# Reading a minibinder's interface with an AraC-type protein

The target is an AraC-type DNA-binding protein from Chitinophaga, a member of a family known for regulating bacterial transcription.

Target sequence: MPEGASNNTMRSKPQKKKQVPVHKADFGNGIEIKYTQIQPGTMAALEPHRDDYFVFFLQDTGEIELMIDFSLQRTKDKGIGYIAPGQVHHYTDKGTVSGWFLAVDIPLVQDAWRNIFEDAKGLQQCIPLDDTTPFTQCLQLIMQYDQYSKSDALQRKVLHSLIDAYVGMVANAFLQANDDSRQQTNRASIICRQFKELVKEHFLTLKSPAAYADKMNLSLSYLNEMVKGHTGFPVSHWIQQESLREAKRLLYYTDLTTKEIAFRTGFEDHTYFTRVFRKLAGETPLTFRARYRDLSNLSL

The site lies mainly on helices and loops toward the target's C-terminus, where charged side chains mix with small polar and hydrophobic ones. The binder is a helical, acidic miniprotein of 76 residues.

Starting binder: GAEDFLESEEEAEELKRHIFKDFFGDNPDNEKIREDFERGMRYVDERSLSEDEFLEIAFDVADRIAEGETDFLEDY

Co-folded model of the target and the binder:
């Protein structure tokens, strides 16, 4: 980098505090689904990363060990697991593993399921299943309809209903597994949960990280420390993600203009909204809608 | 195309205003924080950056100030 130009650019682009890559959703139907068999050592070569989407997996055979946000998760034989958006994770292979992988874009996971997955973070995120048959039958239909729906809006609507059913089945399994009460074991996860609930409740009118800290009777510096330390992202990121999630839903389910969506998601200026959306989502609101146009025209 | 660039200094100033309001609110008595943000953005050449790069830098400056991490401002 030349001294003149690189000096201004280098000084204006502060060094990132995290070097963990973020994988962004780029799914044609809002999902990616596959069945795979992974040989020993293959998954251990994968670098730690975060996703901006949900990952659901169902193991048929083998033993999975993975690290999710510094919590070791382990399952042997038949089981299911999930990784929520933003969780740092990587695998530690033990042998040959076979099973299902399902990535789901955030708008396709309704709030009721998201709340259950959020409450289970820091607890068990991998659990055994006695009977995987209903889950595998649903996944097989999802895979089939993923192929059928590439250019057929009615088939895509069926696909998304199947995804909602599957995600609900997974959420229910984790709700039942965690119903015997695991205490939150650290202050950061408690603070992060409280913060995220406030964001869900207030993001339309309250965008300032300082305002959330005030509602929690915490300093902004402390809230940022707890949230960034636990999630890897600052308070501002999570506020923006909630706005992004709602914007994606409105683009998906309605025919509202980008100006109308900007105001409904708490932005006073739609040009600024479009720029923020593009930075966070990797594409403009109109490009995002074009991928999901037939479904985004449906009234709720 | 692949990268959009800010077309004017006015657009860059408008973006900084929106970002500041998002992070710190619309309180004019927030003078110290505003001064810190302006100092952190002082040498950013918006003409050489894509919009996404400009936003990333501005968000990072705002986040550091919000965390109380202002050491990067003292050398300049």
């Amino acid at each position: 980098m030349p001294e003149g130009a690189s000096n201004n650019t280098m000084r204006s682009k502060p060094q990132k505090k995290k070097q963990v890559p973020v994988h962004k959703a780029d799914f044609g139907n809002g999902i990616e689904i596959k069945y795979t068999q992974i040989q020993p050592g293959t998954m251990a070569a994968l670098e730690p990363h975060r996703d901006d989407y949900f990952v659901f997996f169902l193991q048929d055979t083998g033993e999975i060990e993975l690290m999710i946000d510094f919590s070791l998760q382990r399952t042997k034989d038949k089981g299911i697991g999930y990784i929520a958006p933003g969780q740092v994770h990587h695998y530690t292979d033990k042998g040959t593993v076979s099973g299902w992988f399902l990535a789901v874009d955030i708008p396709l996971v309704q709030d009721a399921w998201r709340n259950i997955f959020e409450d289970a973070k820091g607890l068990q995120q991998c659990i055994p299943l006695d009977d995987t048959t209903p889950f595998t039958q649903c996944l097989q239909l999802i895979m089939q309809y993923d192929q059928y729906s590439k250019s057929d809006a009615l088939q895509r609507k069926v696909l998304h209903s199947l995804i909602d059913a599957y995600v609900g089945m997974v959420a229910n399994a984790f709700l039942q597994a965690n119903d015997d009460s695991r205490q939150q074991t650290n202050r950061a996860s408690i603070i992060c949960r409280q913060f995220k609930e406030l964001v869900k409740e207030h993001f339309l009118t309250l965008k300032s990280p300082a305002a959330y800290a005030d509602k929690m009777n915490l300093s902004l510096s402390y809230l940022n420390e707890m949230v960034k330390g636990h999630t890897g992202f600052p308070v501002s990121h999570w506020i923006q993600q909630e706005s992004l999630r709602e914007a994606k839903r409105l683009l998906y389910y309605t025919d509202l203009t980008t100006k109308e969506i900007a105001f409904r998601t708490g932005f006073e200026d739609h040009t600024y909204f479009t720029r923020v959306f593009r930075k966070l989502a990797g594409e403009t609101p109109l490009t995002f809608r074009a991928r999901y146009r037939d479904l985004s025209n449906l009234s709720l | 195309g692949a990268e959009d660039f800010l077309e004017s200094e006015e657009e860059a100033e408008e973006l900084k205003r929106h970002i500041f309001k998002d992070f710190f609110g619309d309180n004019p008595d927030n003078e110290k924080i505003r001064e810190d943000f302006e100092r952190g953005m002082r040498y950013v050449d918006e003409r050489s950056l894509s919009e996404d790069e400009f936003l990333e830098i501005a968000f990072d400056v705002a986040d550091r100030i919000a965390e109380g991490e202002t050491d990067f401002l003292e050398d300049y």

Every structure and binding outcome here comes from computational prediction, not measurement. Each round tests one or more swaps in the binder against the parent sequence, meaning the best design so far.

## The second helix and the loop before it

Q: In round 1, what does D45E do to the interaction with the target?

A: Nothing notable; the predicted interaction holds. Binder position 45, in helix 2, makes no steady target contact as aspartate or as the longer glutamate. The pose shifts, but the parent sequence stays.

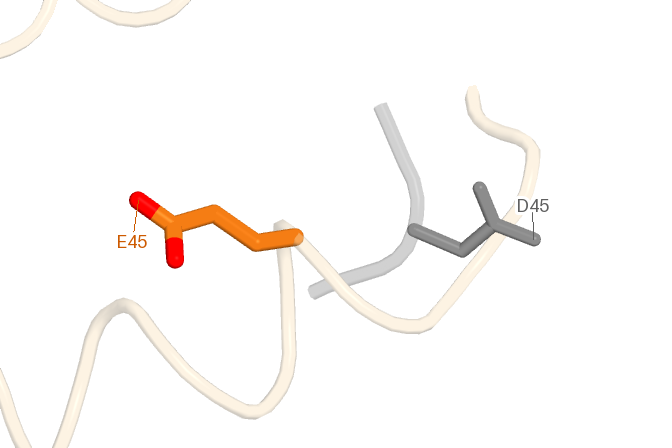
D45E, with the old binder laid onto the new pose, the old side chain gray and the new orange; target residues, blue in close-ups, are too distant to draw here. Dashes in these pictures mark polar contacts in a single prediction; only those that persist from model to model count as bonds in the text.

Q: Is binding diminished in round 2's N27L variant?

A: No; predicted binding is enhanced, and N27L is carried forward. The binder's loop residue Asn27 has no steady partner, whereas leucine rests against target Ser208, Ala210 and Ala211. These small side chains plausibly leave room for a hydrophobic group to settle. As the pose shifts, binder Asp26 also gains hydrogen bonds to target Ser208 and the Lys207 backbone, so part of the benefit may be indirect.

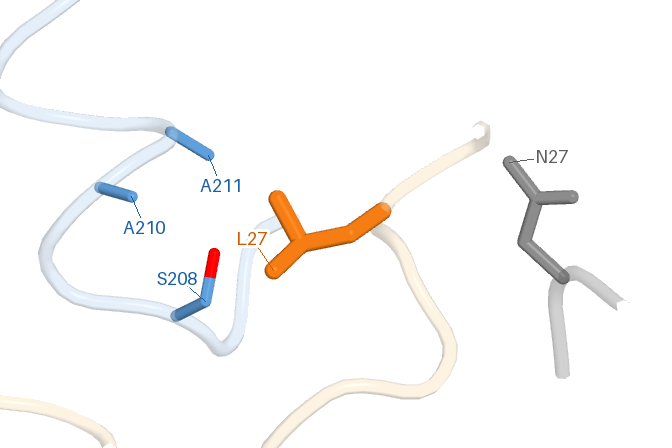
N27L beside target Ser208, Ala210 and Ala211, with the old binder laid onto the new pose.

## The helices facing target Tyr272 and Arg275

Q: What happens to affinity when round 3 introduces E51W and D75K?

A: Predicted affinity falls sharply, and both swaps are dropped. In the parent sequence, Glu51 in helix 3 forms a salt bridge with target Arg275, while binder Asp75 in helix 4 has no steady contact. The variant cannot be placed reliably, so its contacts are unknown. Removing an acid from a basic patch may hurt, but neither swap is tested alone.

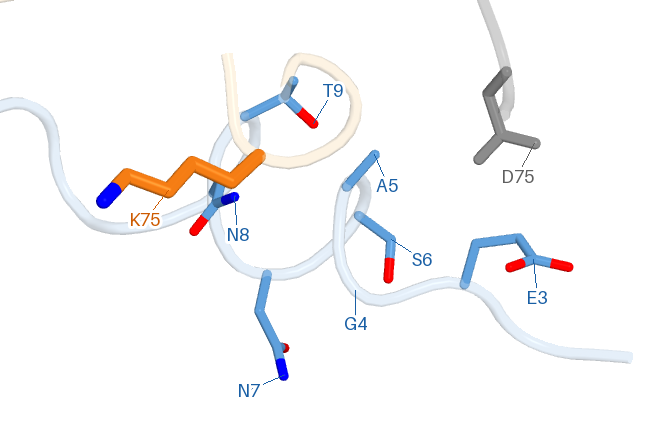
D75K, with the variant laid onto the earlier pose, near target residues Glu3 through Thr9.

Q: May I ask whether round 4's D22W and F72Y are good or bad news for binding?

A: Very bad news, the prediction says, and the parent sequence stays. Binder Asp22, in helix 1, forms a salt bridge with target Lys207 and both hydrogen-bonds to and leans on target Tyr272. Binder Phe72, in helix 4, has no steady contact. Tryptophan cannot supply that salt bridge, making D22W the likelier cause, though the swaps come together and yield no trustworthy pose.

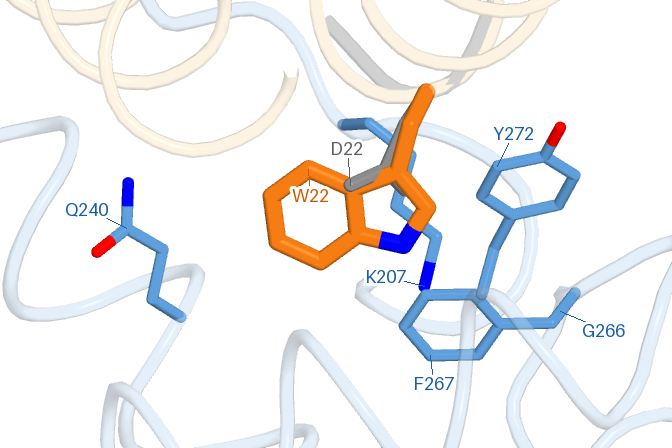
D22W among target Lys207, Gln240, Phe267 and Tyr272.

Q: What do L55M and D75N do to the interaction in round 5?

A: They tighten the modelled interaction, and both are kept. Binder Leu55, in helix 3, lies against target Arg275 and Lys279; methionine keeps these contacts and also reaches Val276. Its longer, flexible side chain may suit that hydrophobic spot. Binder Asn75 only grazes target Ser6, but the credit cannot be divided. In the shifted pose, binder Leu15 also meets target Arg275, and binder Glu51 pairs with target Arg278.

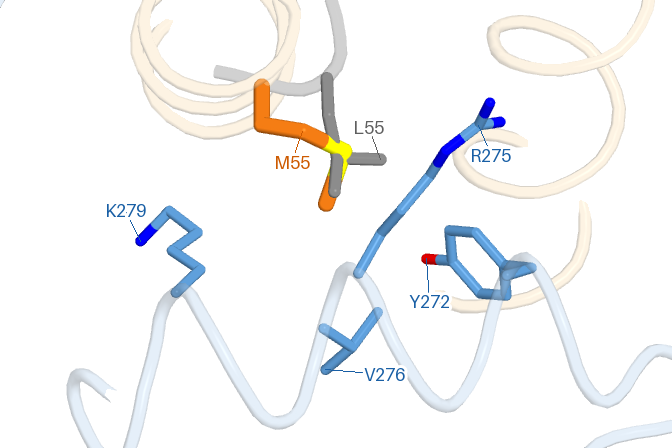
L55M beside target Tyr272, Arg275, Val276 and Lys279.

Q: Is binding diminished in round 6's D22Y variant?

A: Yes, predicted binding is diminished, so the binder keeps Asp22. Tyrosine lies against target Lys207, Phe267 and Tyr272, but gives up the salt bridge to Lys207 and the hydrogen bond to Tyr272. Elsewhere, binder Leu27 loses target Ala210, while binder Glu67 gains a hydrogen bond to target Ser236. This lone swap suggests that aromatic packing is a poor substitute for the acid's polar bonds, which also fits round 4.

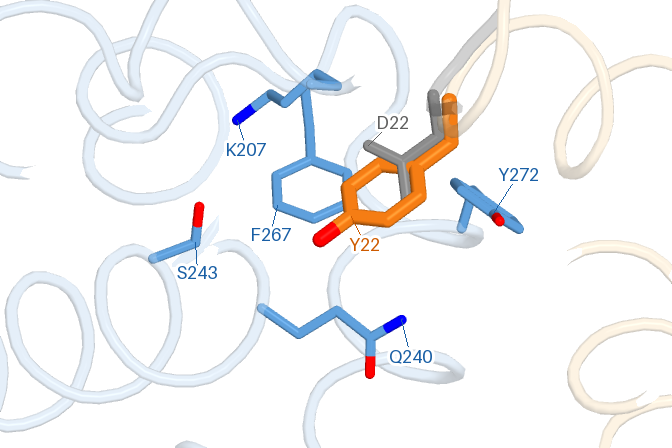
D22Y among target Lys207, Gln240, Phe267 and Tyr272.

## Along the third helix

Q: What happens to affinity when round 7 brings in L6I and I57L?

A: Computed affinity holds steady, and neither is kept. Binder position 6, in the opening loop, has no steady contact either way. In helix 3, binder Ile57 merely brushes target Gln15, and leucine loses that touch. The pose shifts, but these conservative swaps seem to have little to disturb.

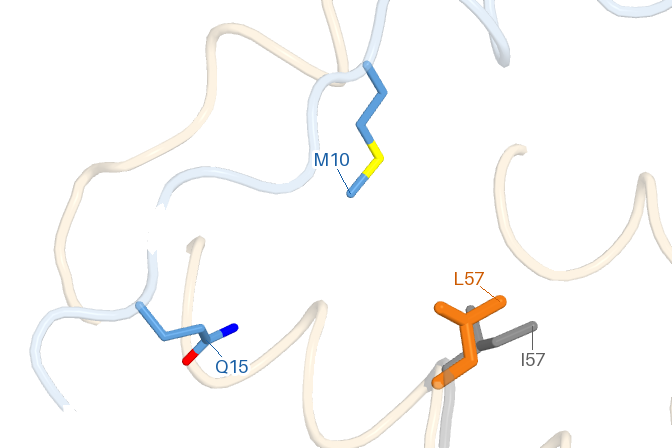
I57L near target Met10 and Gln15.

Q: Are round 8's G40I and F59L good or bad news for binding?

A: Very bad news for predicted binding, and both are discarded. Binder Phe59, in helix 3, nestles against target Gln240, Val276 and Lys279, a space that leucine may fill less well. Binder Gly40, in helix 2, has no steady target contact, but a bulky isoleucine there could upset the binder's own fold. With no dependable pose for the variant, either explanation remains possible.

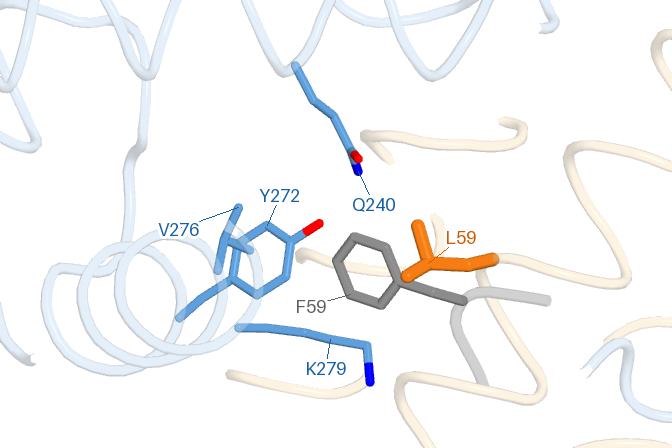
F59L among target Gln240, Tyr272, Val276 and Lys279.

Q: What do D60W, L73G and N75V do to the interaction in round 9?

A: Nothing notable is predicted, and the parent sequence stands. Binder position 60, in helix 3, goes from no steady contact to a glancing one with target Gln19. In helix 4, position 73 remains unengaged and position 75 loses its faint touch on target Ser6. The pose shifts and binder Asp26 loses hydrogen bonds to the target backbone at Lys207 and Ser208; the contacts do not explain why this costs so little.

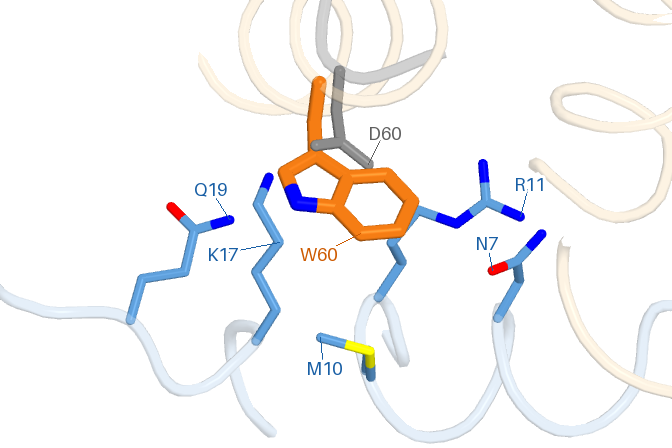
D60W near target Met10, Arg11, Lys17 and Gln19.

## Around target Asp269 and Asn224

Q: What happens to affinity with L6F and H18Q in round 10?

A: Predicted affinity rises, and both join the parent sequence. Binder His18, in helix 1, sits against target Asp269 and Tyr272. Glutamine stays against Tyr272 and hydrogen-bonds to Asp269, a natural partner for its amide. Binder Phe6 finds no steady contact, so the new bond is the more visible explanation, though unproven. The shifted pose also gives up salt bridges from binder Glu51 to target Arg278 and from binder Glu67 to target Lys228.

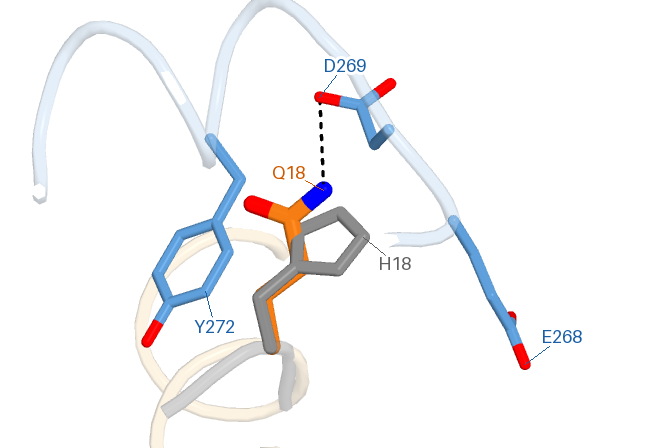
H18Q beside target Glu268, Asp269 and Tyr272.

Q: Is binding diminished when round 11 combines Q18F, L27D and E67A?

A: Yes, modelled binding is diminished, and none is kept. Binder Phe18 touches target Asp269 and Tyr272 without the hydrogen bond. Binder Asp27 loses leucine's hold on target Ser208 and Ala210. Binder Ala67, in helix 3, keeps target Asn224 but no longer reaches Pro234. The pose shifts, adding contacts elsewhere but separating binder Asp26 from target Leu206 and Lys207. Any of the swaps could contribute.

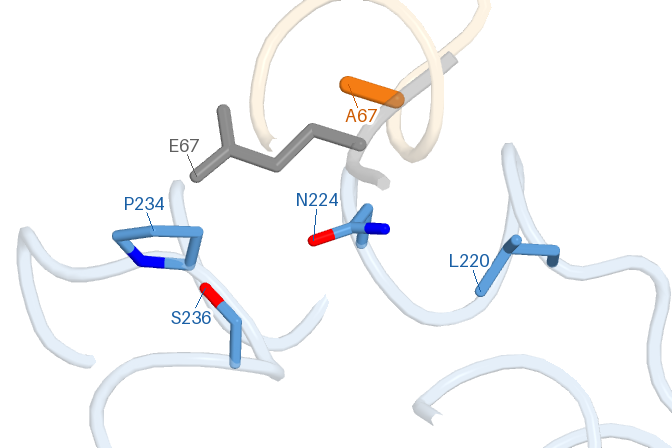
E67A near target Leu220, Asn224, Pro234 and Ser236.

## The binder's ends and the target's basic patch

Q: Is D71E, in round 12, good or bad news for binding?

A: Neither, by prediction, so the parent sequence is unchanged. Binder position 71, in helix 4, keeps its charge and has no steady target contact with either side chain.

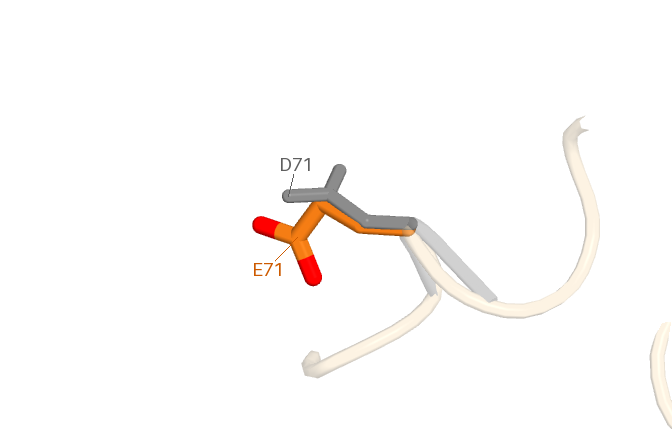
D71E, with the old binder laid onto the new pose and no target residue near enough to draw.

Q: What do G1S and M55L do to the interaction in round 13?

A: They loosen the predicted interaction and are dropped. At the binder's tip, serine loses glycine's light touch on target Arg278. Binder Leu55 retains target Arg275 and Lys279 but loses Val276. This mirrors round 5 and strengthens the case for methionine, although a second swap is present each time.

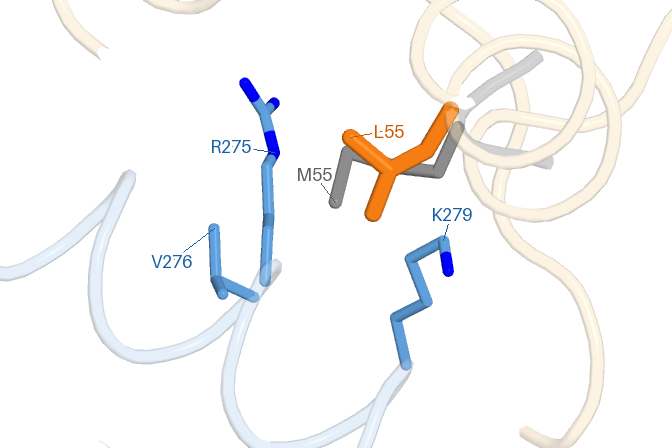
M55L beside target Arg275, Val276 and Lys279.

Q: What happens to affinity when round 14 introduces A2S, F20Y and E69D?

A: Computed affinity rises, and all are carried forward. Binder position 2 skims target Arg278 before and after, while positions 20, in helix 1, and 69, in a loop, have no steady contact. Their own contacts therefore do not explain the gain. Elsewhere, binder Asp60 gains a salt bridge with target Lys279 and binder Glu67 meets target Ser236. Meanwhile binder Glu11 loses its salt bridge with target Arg275, and binder Asp26 and Met55 lose packing against target Lys207 and Lys279, respectively.

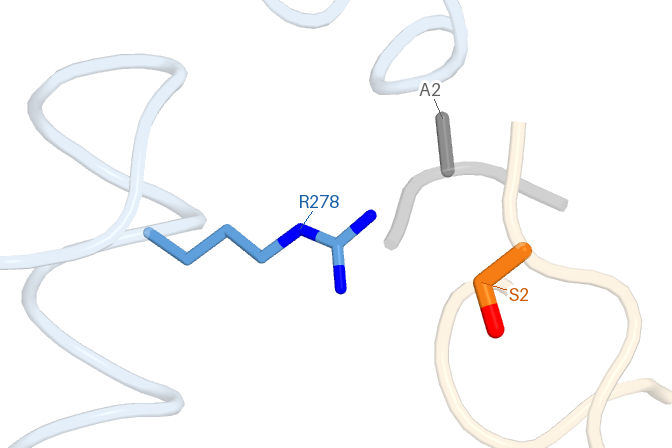
A2S near target Arg278.

## Around target Ala210 and Ser236

Q: Is binding diminished in round 15's variant with L27T and Y43E?

A: Yes, predicted binding is greatly diminished, and the parent sequence stays. Binder Leu27 covers target Ser208, Ala210 and Ala211; the smaller, more polar threonine reaches only Ala210. The pose shifts and, despite gains elsewhere, binder Asp22 loses its salt bridge with target Lys207, and binder Asp26 its bond to the target's Ser208 backbone. A preference for leucine fits rounds 2 and 11. However, Y43E in helix 2 could affect the binder's fold even without a steady target contact.

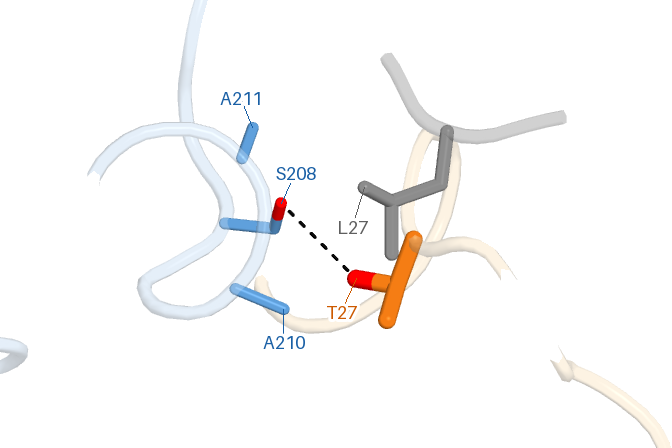
L27T beside target Ser208, Ala210 and Ala211, with the old binder laid onto the new pose.

Q: May I ask whether E56Y and D63N, in round 16, are good or bad news?

A: Neither; expected binding is about the same, and these helix 3 swaps are not kept. Binder position 56 only grazes target Lys279 either way. Binder Asn63 preserves aspartate's hydrogen bonds to target Ser236 and Gln240, suggesting that those bonds do not need a charge.

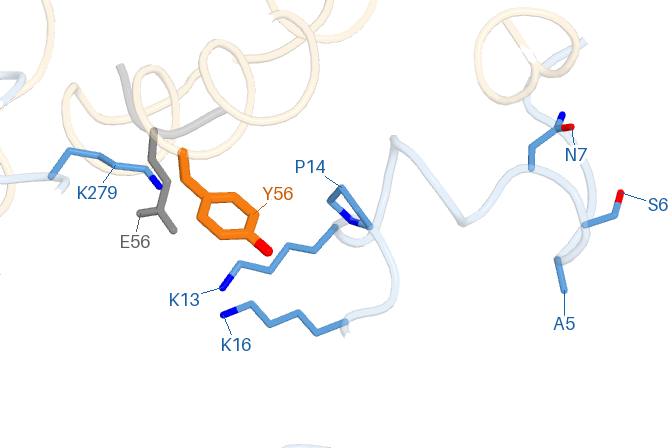
E56Y near target Lys13, Pro14, Lys16 and Lys279.

## The whole interface

The best design comes from round 14 and carries A2S, L6F, H18Q, F20Y, N27L, L55M, E69D and D75N. It is predicted to bind far better than the start, with a confidently modelled interface.

Final binder: GSEDFFESEEEAEELKRQIYKDFFGDLPDNEKIREDFERGMRYVDERSLSEDEFMEIAFDVADRIAEGDTDFLENY

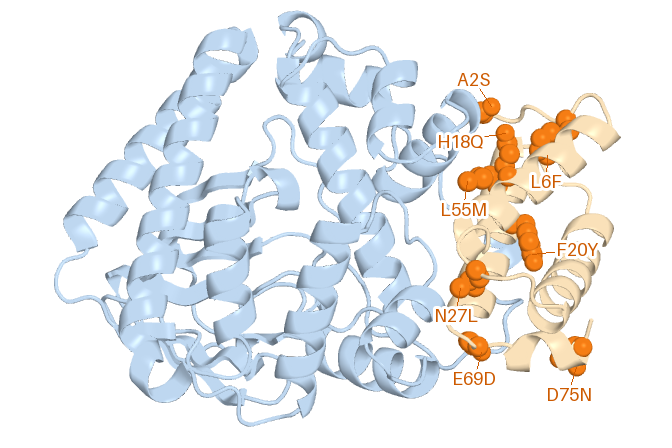
The final complex, with the target pale blue, the binder pale orange and side chains that differ from the start as orange spheres.

The predictions most directly favor leucine at binder position 27, against target Ser208, Ala210 and Ala211, and aspartate at position 22, linking target Lys207 and Tyr272. Nearby, binder Asp26 hydrogen-bonds to the target's backbone, while binder Leu15, Gln18 and Ile19 gather around target Tyr272.

Combined swaps give less direct support to binder Met55 and Phe59, both hydrophobic and reaching target Val276, and to binder Gln18, although its hydrogen bond to target Asp269 is absent from the final model. The binder's acidic Glu51, Asp52 and Asp60 pair with target Arg275, Arg278 and Lys279, respectively, and binder position 63 offers hydrogen bonds to target Ser236 and Gln240 as either an acid or an amide.

The predictions argue against aromatic bulk at binder position 22 and small polar residues at 27. More tentatively, they disfavor tryptophan at 51 and leucine at 55 or 59. They favor a binder that covers the target's small hydrophobic patches while keeping its acids paired with the basic residues around them.